Mutating an antibody against an AlpA family regulator

The target was an AlpA family transcriptional regulator from Roseobacteraceae: MNSIHHTSKPWVDCPPSGRLLRPQEVFERTGLSRSQVYAMIADGNFPPFLKVSTRAAAMPEAWLECFVNDRAQAALMDIR

The starting antibody Fv, with heavy and light chains each numbered sequentially: VH: DVQLQESGPSLVKPSQTLSLTCSVTGDSITSDDWSWIRKFPGNRLEYMGFVNRDGDAYYNPSLKSRISITRDTSKNQYYLDLNSVTTEDTATYYCANDDGDYWGQGTLVTVSA VL: DIVLTQSPATLSVTPGNSVSLSCRASQSVFDSLHWYQQKSHESPRLLIKYADERASGIPSRFSGSGSGTDFTLSINSVETEDFGMYFCQQVWGYPSTFGGGTKLEIK

This is the structural model for those sequences.
């Protein structure tokens, strides 16, 4: 199963569903700061925001959940 | 009230390492992300990078091979090391929390032979 | 890197008049743009965050507007303490980047 070799973008295979999350809500839900999230996005290690309007970008909730689930699964499978 | 203070040498020779310290009072450095920003002659500002509240550092790709940002939680300080400096690195260096609410007063570092 | 272009480079104004400063981004930064003031021999001071939200303690004569690529800082009834440099910063892309600044000076 190729996902166990630390797939860099698990949200790519996750259909975008749920509500759209604004950046501040992503920061609040993950506990990660703005700069950390954007640094991780630039490195390909966090789901990107999508354009919603000229003023707003947002992330599908399912992509964030997929990211969180991937991190949790990786931690549970860590054999040291 | 949170306060930041830069310290370090004001003159560094080319090819040496520029090393600066930011001392933080009024809050723990584990409660925020902390960045280094520099201002060149001519008022150009450059974001250099930050260390997050877990101690992981992230760098401007333009500086990636030369820069290191670290911290010491027991001293409530974080640090900038910039290797192999040239006169192009002459600037006023600021420490700041990454959200921009708190800035140090800045320290001018001149790179000159 | 996202380039921010500020205009004008210098703006001369008589105290009491109102001014607008422009910041344009090379690509959309949505509402993720901050404004700072920096007076001579001082550190930057955060004025406006996320395009239009005044930072704590900032007088109401300062306001921000815009989204996407075009942003404006407005100062109603400029006071003598307002003279200095003004910078925009985008916090959408990494690394964060700053504009080249606008100098506000007394006419």
């Amino acid at each position: 199963m190729n996902s166990i070799h630390h797939t860099s973008k698990p949200w790519v295979d996750c259909p975008p569903s749920g509500r759209l999350l604004r950046p501040q809500e992503v920061f609040e839900r993950t506990g990660l700061s703005r700069s950390q999230v954007y640094a991780m996005i630039a490195d390909g290690n966090f789901p990107p925001f999508l354009k919603v309007s000229t003023r707003a970008a947002a992330m599908p909730e399912a992509w964030l959940e997929c990211f969180v689930n991937d991190r949790a699964q990786a931690a549970l499978m860590d054999i040291r | 009230d949170v306060q930041l203070q830069e310290s370090g040498p004001s003159l560094v020779k080319p090819s040496q390492t520029l090393s600066l310290t930011c001392s933080v009072t009024g809050d723990s450095i584990t409660s925020d992300d902390w960045s280094w920003i520099r201002k060149f002659p001519g008022n150009r500002l450059e974001y250099m990078g930050f260390v997050n509240r877990d101690g992981d550092a992230y760098y401007n790709p333009s500086l990636k091979s030369r820069i290191s940002i670290t911290r010491d939680t027991s001293k409530n300080q974080y640090y900038l090391d910039l290797n192999s400096v040239t006169t192009e690195d002459t600037a006023t260096y600021y420490c700041a929390n990454d959200d921009g609410d708190y800035w140090g007063q800045g320290t001018l570092v001149t790179v000159s032979a | 890197d996202i380039v921010l272009t500020q205009s004008p480079a210098t703006l001369s104004v008589t105290p009491g008049n109102s001014v607008s400063l422009s910041c344009r981004a090379s690509q959309s930064v949505f509402d993720s743009l901050h404004w700072y003031q920096q007076k001579s021999h001082e550190s930057p001071r955060l004025l406006i965050k996320y395009a239009d939200e005044r930072a704590s303690g900032i007088p109401s004569r300062f306001s921000g507007s815009g989204s996407g690529t075009d942003f404006t800082l407005s100062i109603n009834s400029v006071e003598t303490e307002d003279f200095g440099m003004y910078f925009c910063q985008q916090v959408w892309g990494y690394p964060s980047t700053f504009g080249g600044g606008t100098k506000l000076e007394i006419k």

Every structure, and every verdict on whether binding rose, fell or held, was computed rather than measured.

Bearing N to S at heavy position 52, the first mutant was predicted to bind more strongly, and it became the template. The asparagine had hydrogen-bonded to target Q36, which the serine only grazed. However, heavy Y58 now reached target M40 and light Y94 reached target A42, so the smaller side chain may have let its neighbours settle closer.

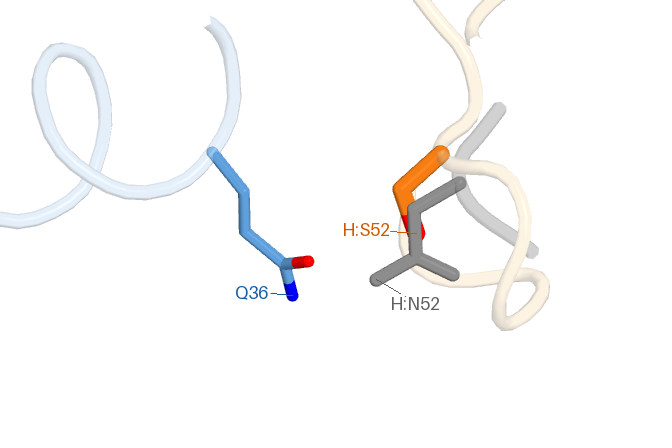
Heavy N to S at position 52 beside Q36, with the old side chain gray, the new one orange and target residues blue. Throughout, dashed lines are the polar contacts of just the one model drawn; some don't hold up in repeat predictions, and the text doesn't count them.

F to W at light position 30 left the modelled hold looser than the template's. The tryptophan kept the phenylalanine's packing against target K51, R55, A56 and A57 and added T54. The contacts don't explain the loss, though this loop may accommodate extra bulk poorly.

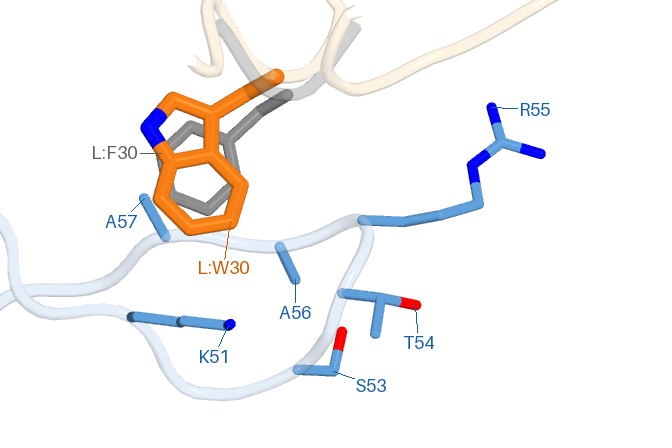
Light F to W at position 30, with target K51 and S53 through A57.

Y to E at light position 50 had little effect on predicted binding. The tyrosine had packed against target R34 and hydrogen-bonded to it, while the glutamate formed a salt bridge instead. The charge pair apparently just repaid what was given up, and the tyrosine stayed.

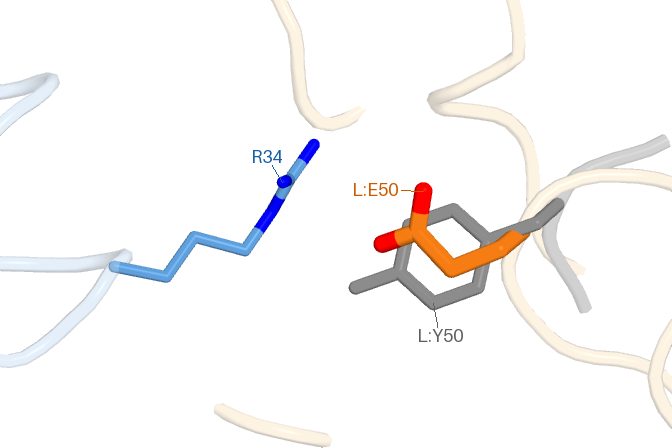
Light Y to E at position 50, with target R34.

As far as computed binding went, V to M at light position 91 was about neutral. The valine had only skimmed target R34 and Y38, whereas methionine lay against R34. Light D31 gained a salt bridge to target R55, but light S32 lost its hydrogen bond to R34, perhaps cancelling the gain. The template was unchanged.

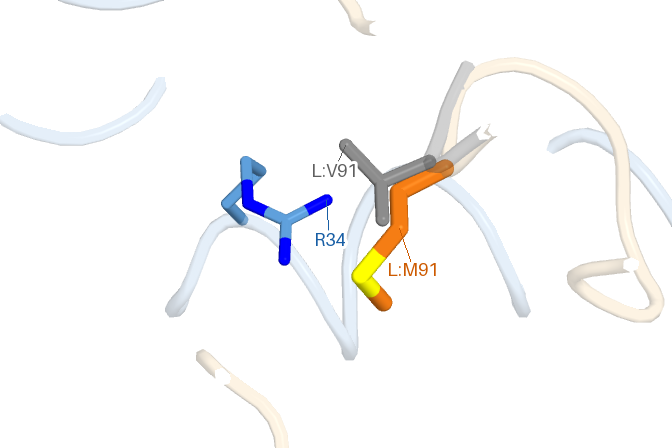
Light V to M at position 91, with target R34.

With R to H at heavy position 53, the predicted hold hardly moved. The arginine had brushed target S33; the histidine hydrogen-bonded to target Q36, as heavy S52 and D54 now did too, while heavy Y58 lost target M40. Extra bonds to an exposed glutamine may earn little, since they replace bonds to water. The arginine was retained.

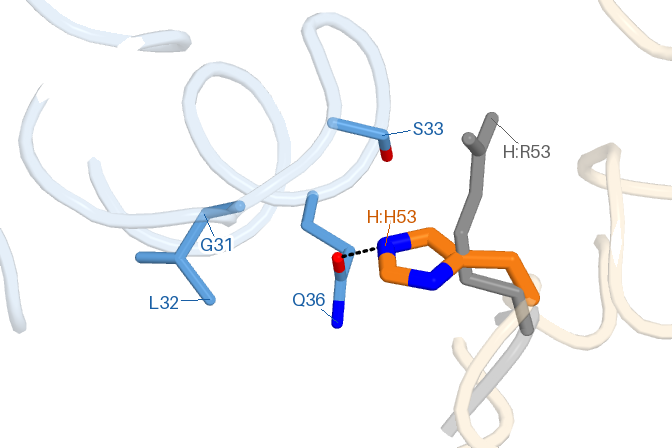
Heavy R to H at position 53, with target G31, L32, S33 and Q36.

Carrying V to Y at light position 91, the antibody was expected to bind about as strongly as the template, which kept its valine. Like methionine, the tyrosine packed on target R34 and cost light S32 its hydrogen bond there, though heavy D99 gained a salt bridge to R34. Bulk here seemed merely to reshuffle the arginine's partners.

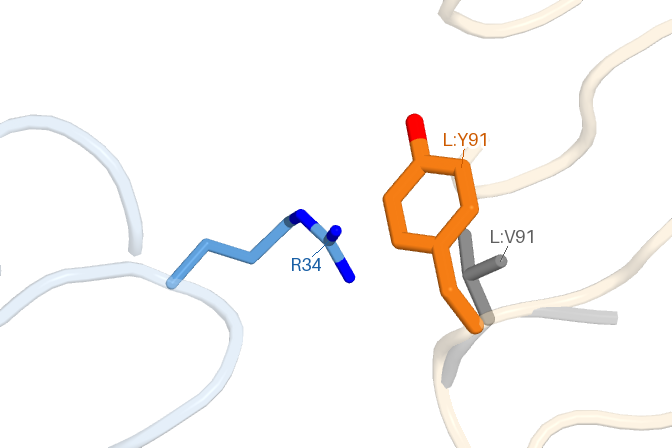
Light V to Y at position 91, with target R34.

Y to W at heavy position 58 made the modelled hold tighter, and this mutant became the template. The tyrosine had hydrogen-bonded to target Q36 and rested on Q36, A39 and M40. Tryptophan kept A39 and hydrogen-bonded to target D43, a carboxylate well suited to its ring NH. Heavy S52 and D54 took over at Q36, and heavy D33 bonded to target S35, although light Y94 lost target A42. Reaching further along the helix while neighbours covered Q36 probably helped.

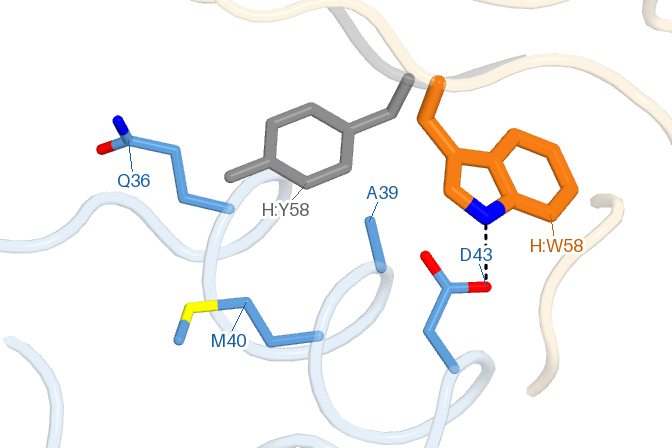
Heavy Y to W at position 58, with target Q36, A39, M40 and D43.

F to V at light position 30, together with V to F at light position 91, improved predicted binding, and both entered the template. V30 touched the same target residues as the larger ring had, while F91 replaced a backbone hydrogen bond to target R34 with packing. Light S28 picked up target K51 and heavy D98 gained a backbone bond to R34, though heavy D33 lost its bond to target S35. This mutant alone could not show which mutation helped.

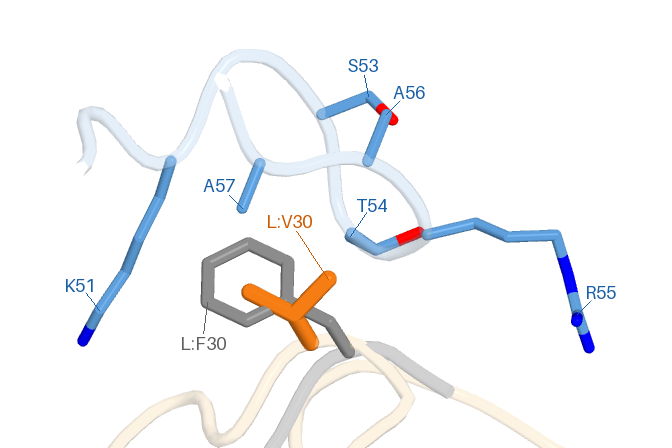
Light F to V at position 30, with target K51 and S53 through A57.

For computed binding, Y to K at light position 94 was detrimental, and it was dropped. The tyrosine had lain against target Y38 and A39; lysine kept Y38 but exchanged A39 for A42. Light W92 also lost Y38, and heavy D98 lost its salt bridge to target R34, though light Y50 gained a hydrogen bond there. A flexible, charged chain probably covered this patch less well than a ring.

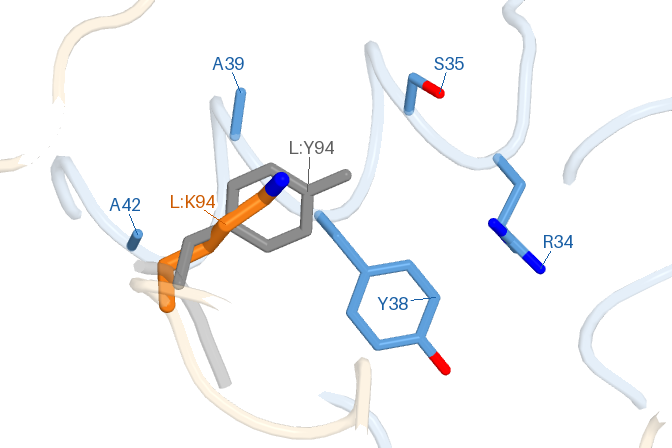
Light Y to K at position 94, with target R34, S35, Y38, A39 and A42.

With D to Q at heavy position 33 and R to N at heavy position 53, the predicted hold loosened sharply, and no reliable complex emerged. In the template, D33 hydrogen-bonded to target S33 and packed on S35, while R53 was only marginally involved. That made losing the aspartate the likelier cause, but it was never tested alone.

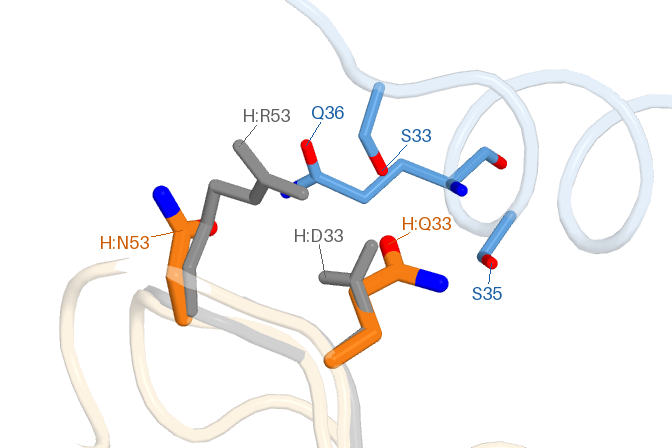
Heavy D to Q at position 33 and R to N at position 53, overlaid on the template's pose, with target S33, S35 and Q36.

Bearing V to T at light position 30 and F to V at light position 91, the antibody was predicted to bind more strongly, giving a new template. T30 kept target K51, R55 and A56 but let go of A57, and V91 regained its backbone bond to target R34. Light D31 made a backbone bond with target R55 and heavy S52 bonded to target Q36, while heavy D98 and D99 lost their salt bridges to R34. With position 91 restored, the net gain across both paired light-chain mutants came from F to T at position 30. A small polar residue may let the two backbones meet.

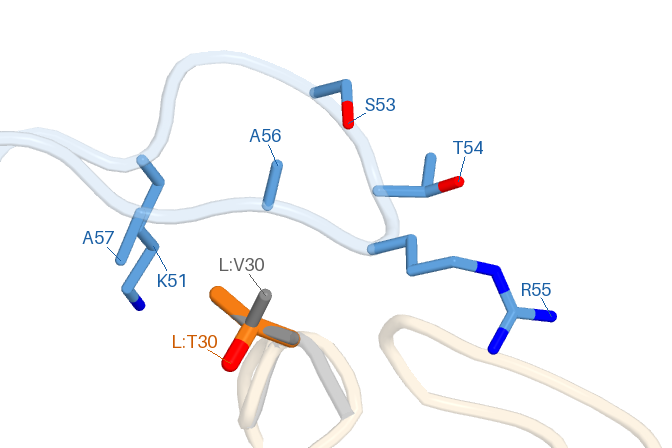
Light V to T at position 30, with target K51 and S53 through A57.

S to R at heavy position 52, combined with Q to R at light position 27, left the modelled hold far looser, with no dependable pose. Heavy S52 had been bonded to target Q36, and light Q27 had just reached target K51. Crowding at the first site or charge repulsion at the second could have been responsible.

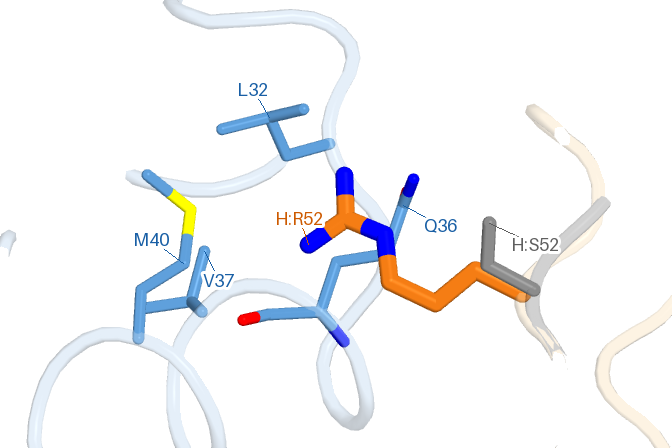
Heavy S to R at position 52, overlaid on the template's pose, with target L32, Q36, V37 and M40.

D to I at light position 52 had no clear effect on predicted binding and was not kept. The aspartate's salt bridge to target R55 gave way to a glancing contact, and heavy S52 lost its bond to target Q36. The bridge was apparently worth little, as is common for exposed charge pairs.

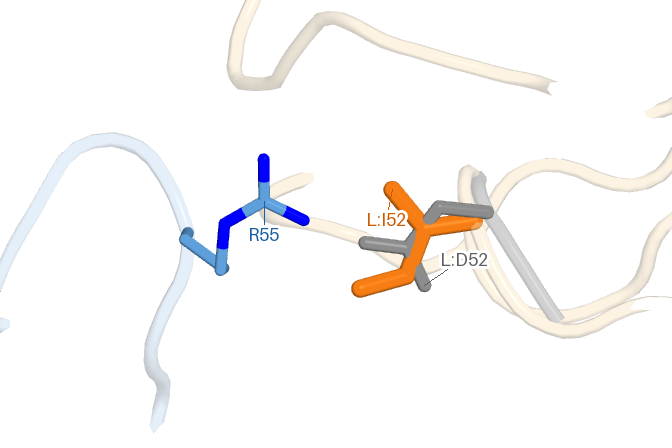
Light D to I at position 52, with target R55.

In terms of computed binding, S to V at heavy position 52 was harmful, so serine stayed. Valine still packed on target Q36 but had no hydroxyl to bond with it. Heavy D54 lost its own bond to Q36, and heavy R53 came off target S33, suggesting that the branched side chain disturbed the surrounding loop.

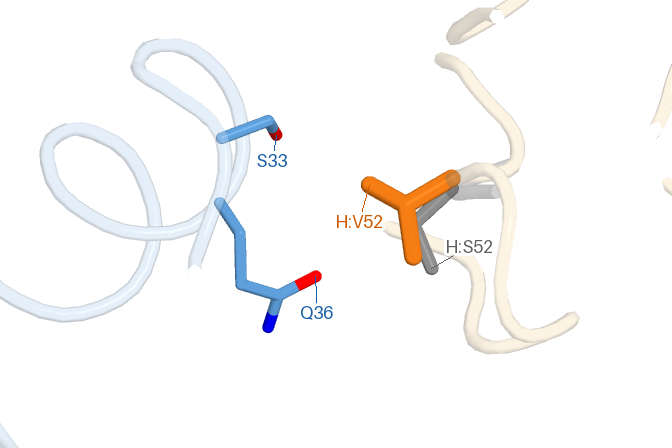
Heavy S to V at position 52, with target S33 and Q36.

With D to K at heavy position 98, the predicted hold weakened drastically, and the antibody could not be placed with confidence. The aspartate had hydrogen-bonded to target S35 and packed against it. Lysine could not accept that bond and presumably brought a positive charge close to target R34.

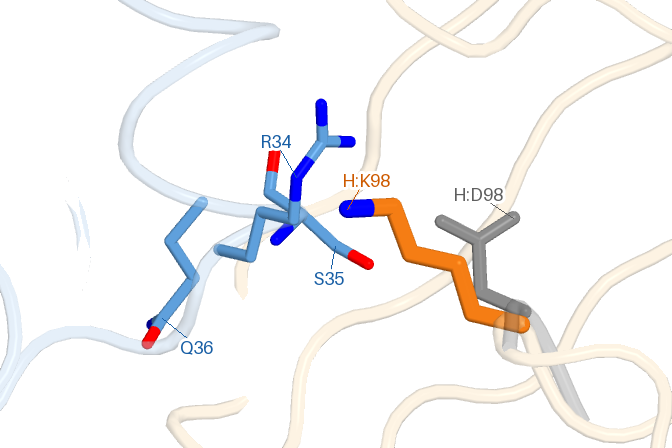
Heavy D to K at position 98, overlaid on the template's pose, with target R34, S35 and Q36.

Carrying F to Y at heavy position 50, the antibody was expected to bind far less strongly, and its pose was uncertain. The phenylalanine had sat against target S35 and A39. Since tyrosine adds only a hydroxyl, the site probably lacked room or a bonding partner for it.

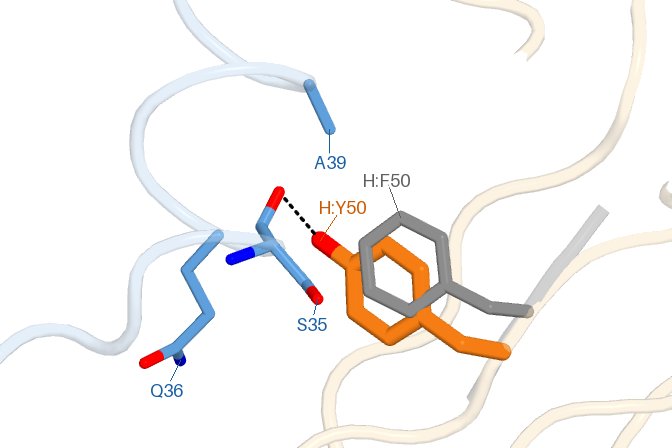
Heavy F to Y at position 50, with target S35, Q36 and A39.

D to Y at light position 31, along with V to G at light position 91, left the modelled hold much looser. Y31 packed on target R55 without the earlier backbone bond, and G91 all but lost target R34. Light T30 slipped off R55 and A56, and light S32 lost its bond to R34, although heavy D99 regained a salt bridge there. Either mutation might have unsettled the light-chain loops, and neither was kept.

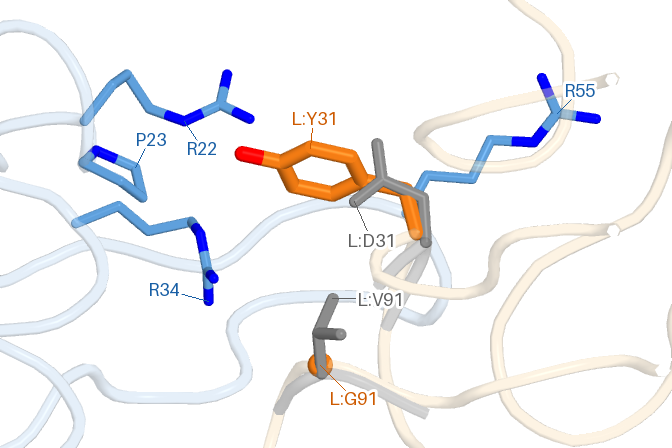
Light D to Y at position 31 and V to G at position 91, with target R22, P23, R34 and R55.

D to N at light position 52 made essentially no difference to predicted binding, and the template stood. Like isoleucine, asparagine gave up the salt bridge and scarcely met target R55, again suggesting that this charge was dispensable.

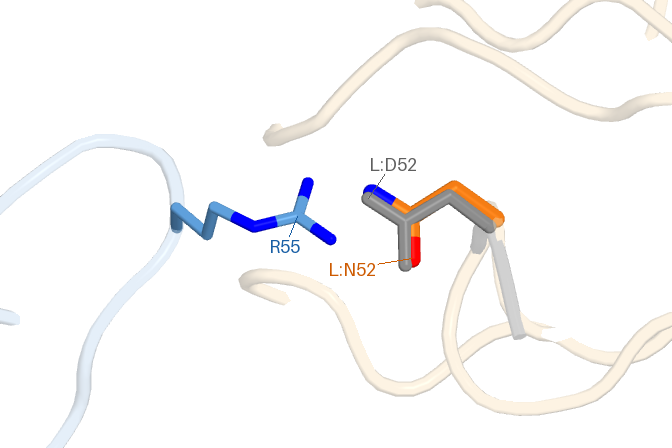
Light D to N at position 52, with target R55.

The best design overall carried N to S at heavy position 52, Y to W at heavy position 58 and F to T at light position 30. It was predicted to bind far better than the start, with a confidently modelled interface.

Its sequence was: VH: DVQLQESGPSLVKPSQTLSLTCSVTGDSITSDDWSWIRKFPGNRLEYMGFVSRDGDAWYNPSLKSRISITRDTSKNQYYLDLNSVTTEDTATYYCANDDGDYWGQGTLVTVSA VL: DIVLTQSPATLSVTPGNSVSLSCRASQSVTDSLHWYQQKSHESPRLLIKYADERASGIPSRFSGSGSGTDFTLSINSVETEDFGMYFCQQVWGYPSTFGGGTKLEIK

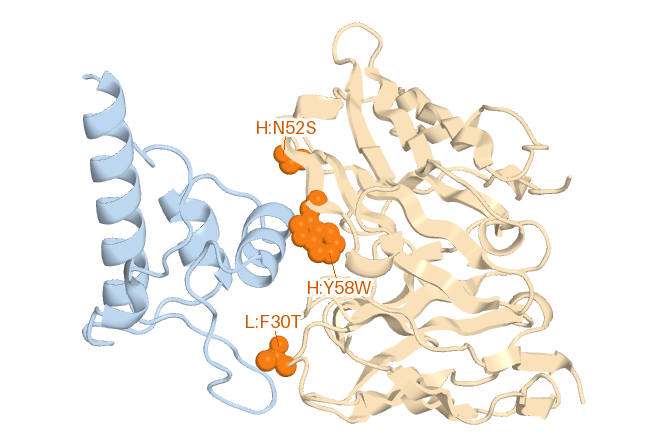
The final complex, with the target pale blue, the antibody pale orange and side chains that differ from the start as orange spheres.

Along the target helix from R34 to D43, the predictions favored an aspartate at heavy 98 and a phenylalanine at heavy 50 against S35, a small polar serine at heavy 52 beside Q36, and a tryptophan at heavy 58 reaching D43. Heavy D33, bonded to target S33, also looked worth keeping. Aromatic light W92 and Y94 covered target Y38, though only Y94 was tested. At the target loop from K51 to A57, they favored a small residue at light 30, preferably threonine, with light D31 pairing backbone to backbone with R55.

Salt bridges to target R34 and R55 appeared optional, and light positions 50, 52 and 91 tolerated some change. The predictions argued against lysine at heavy 98 or light 94, tyrosine at heavy 50, valine at heavy 52 and tryptophan at light 30, and against all three paired mutants that disturbed heavy D33, heavy S52 or light D31.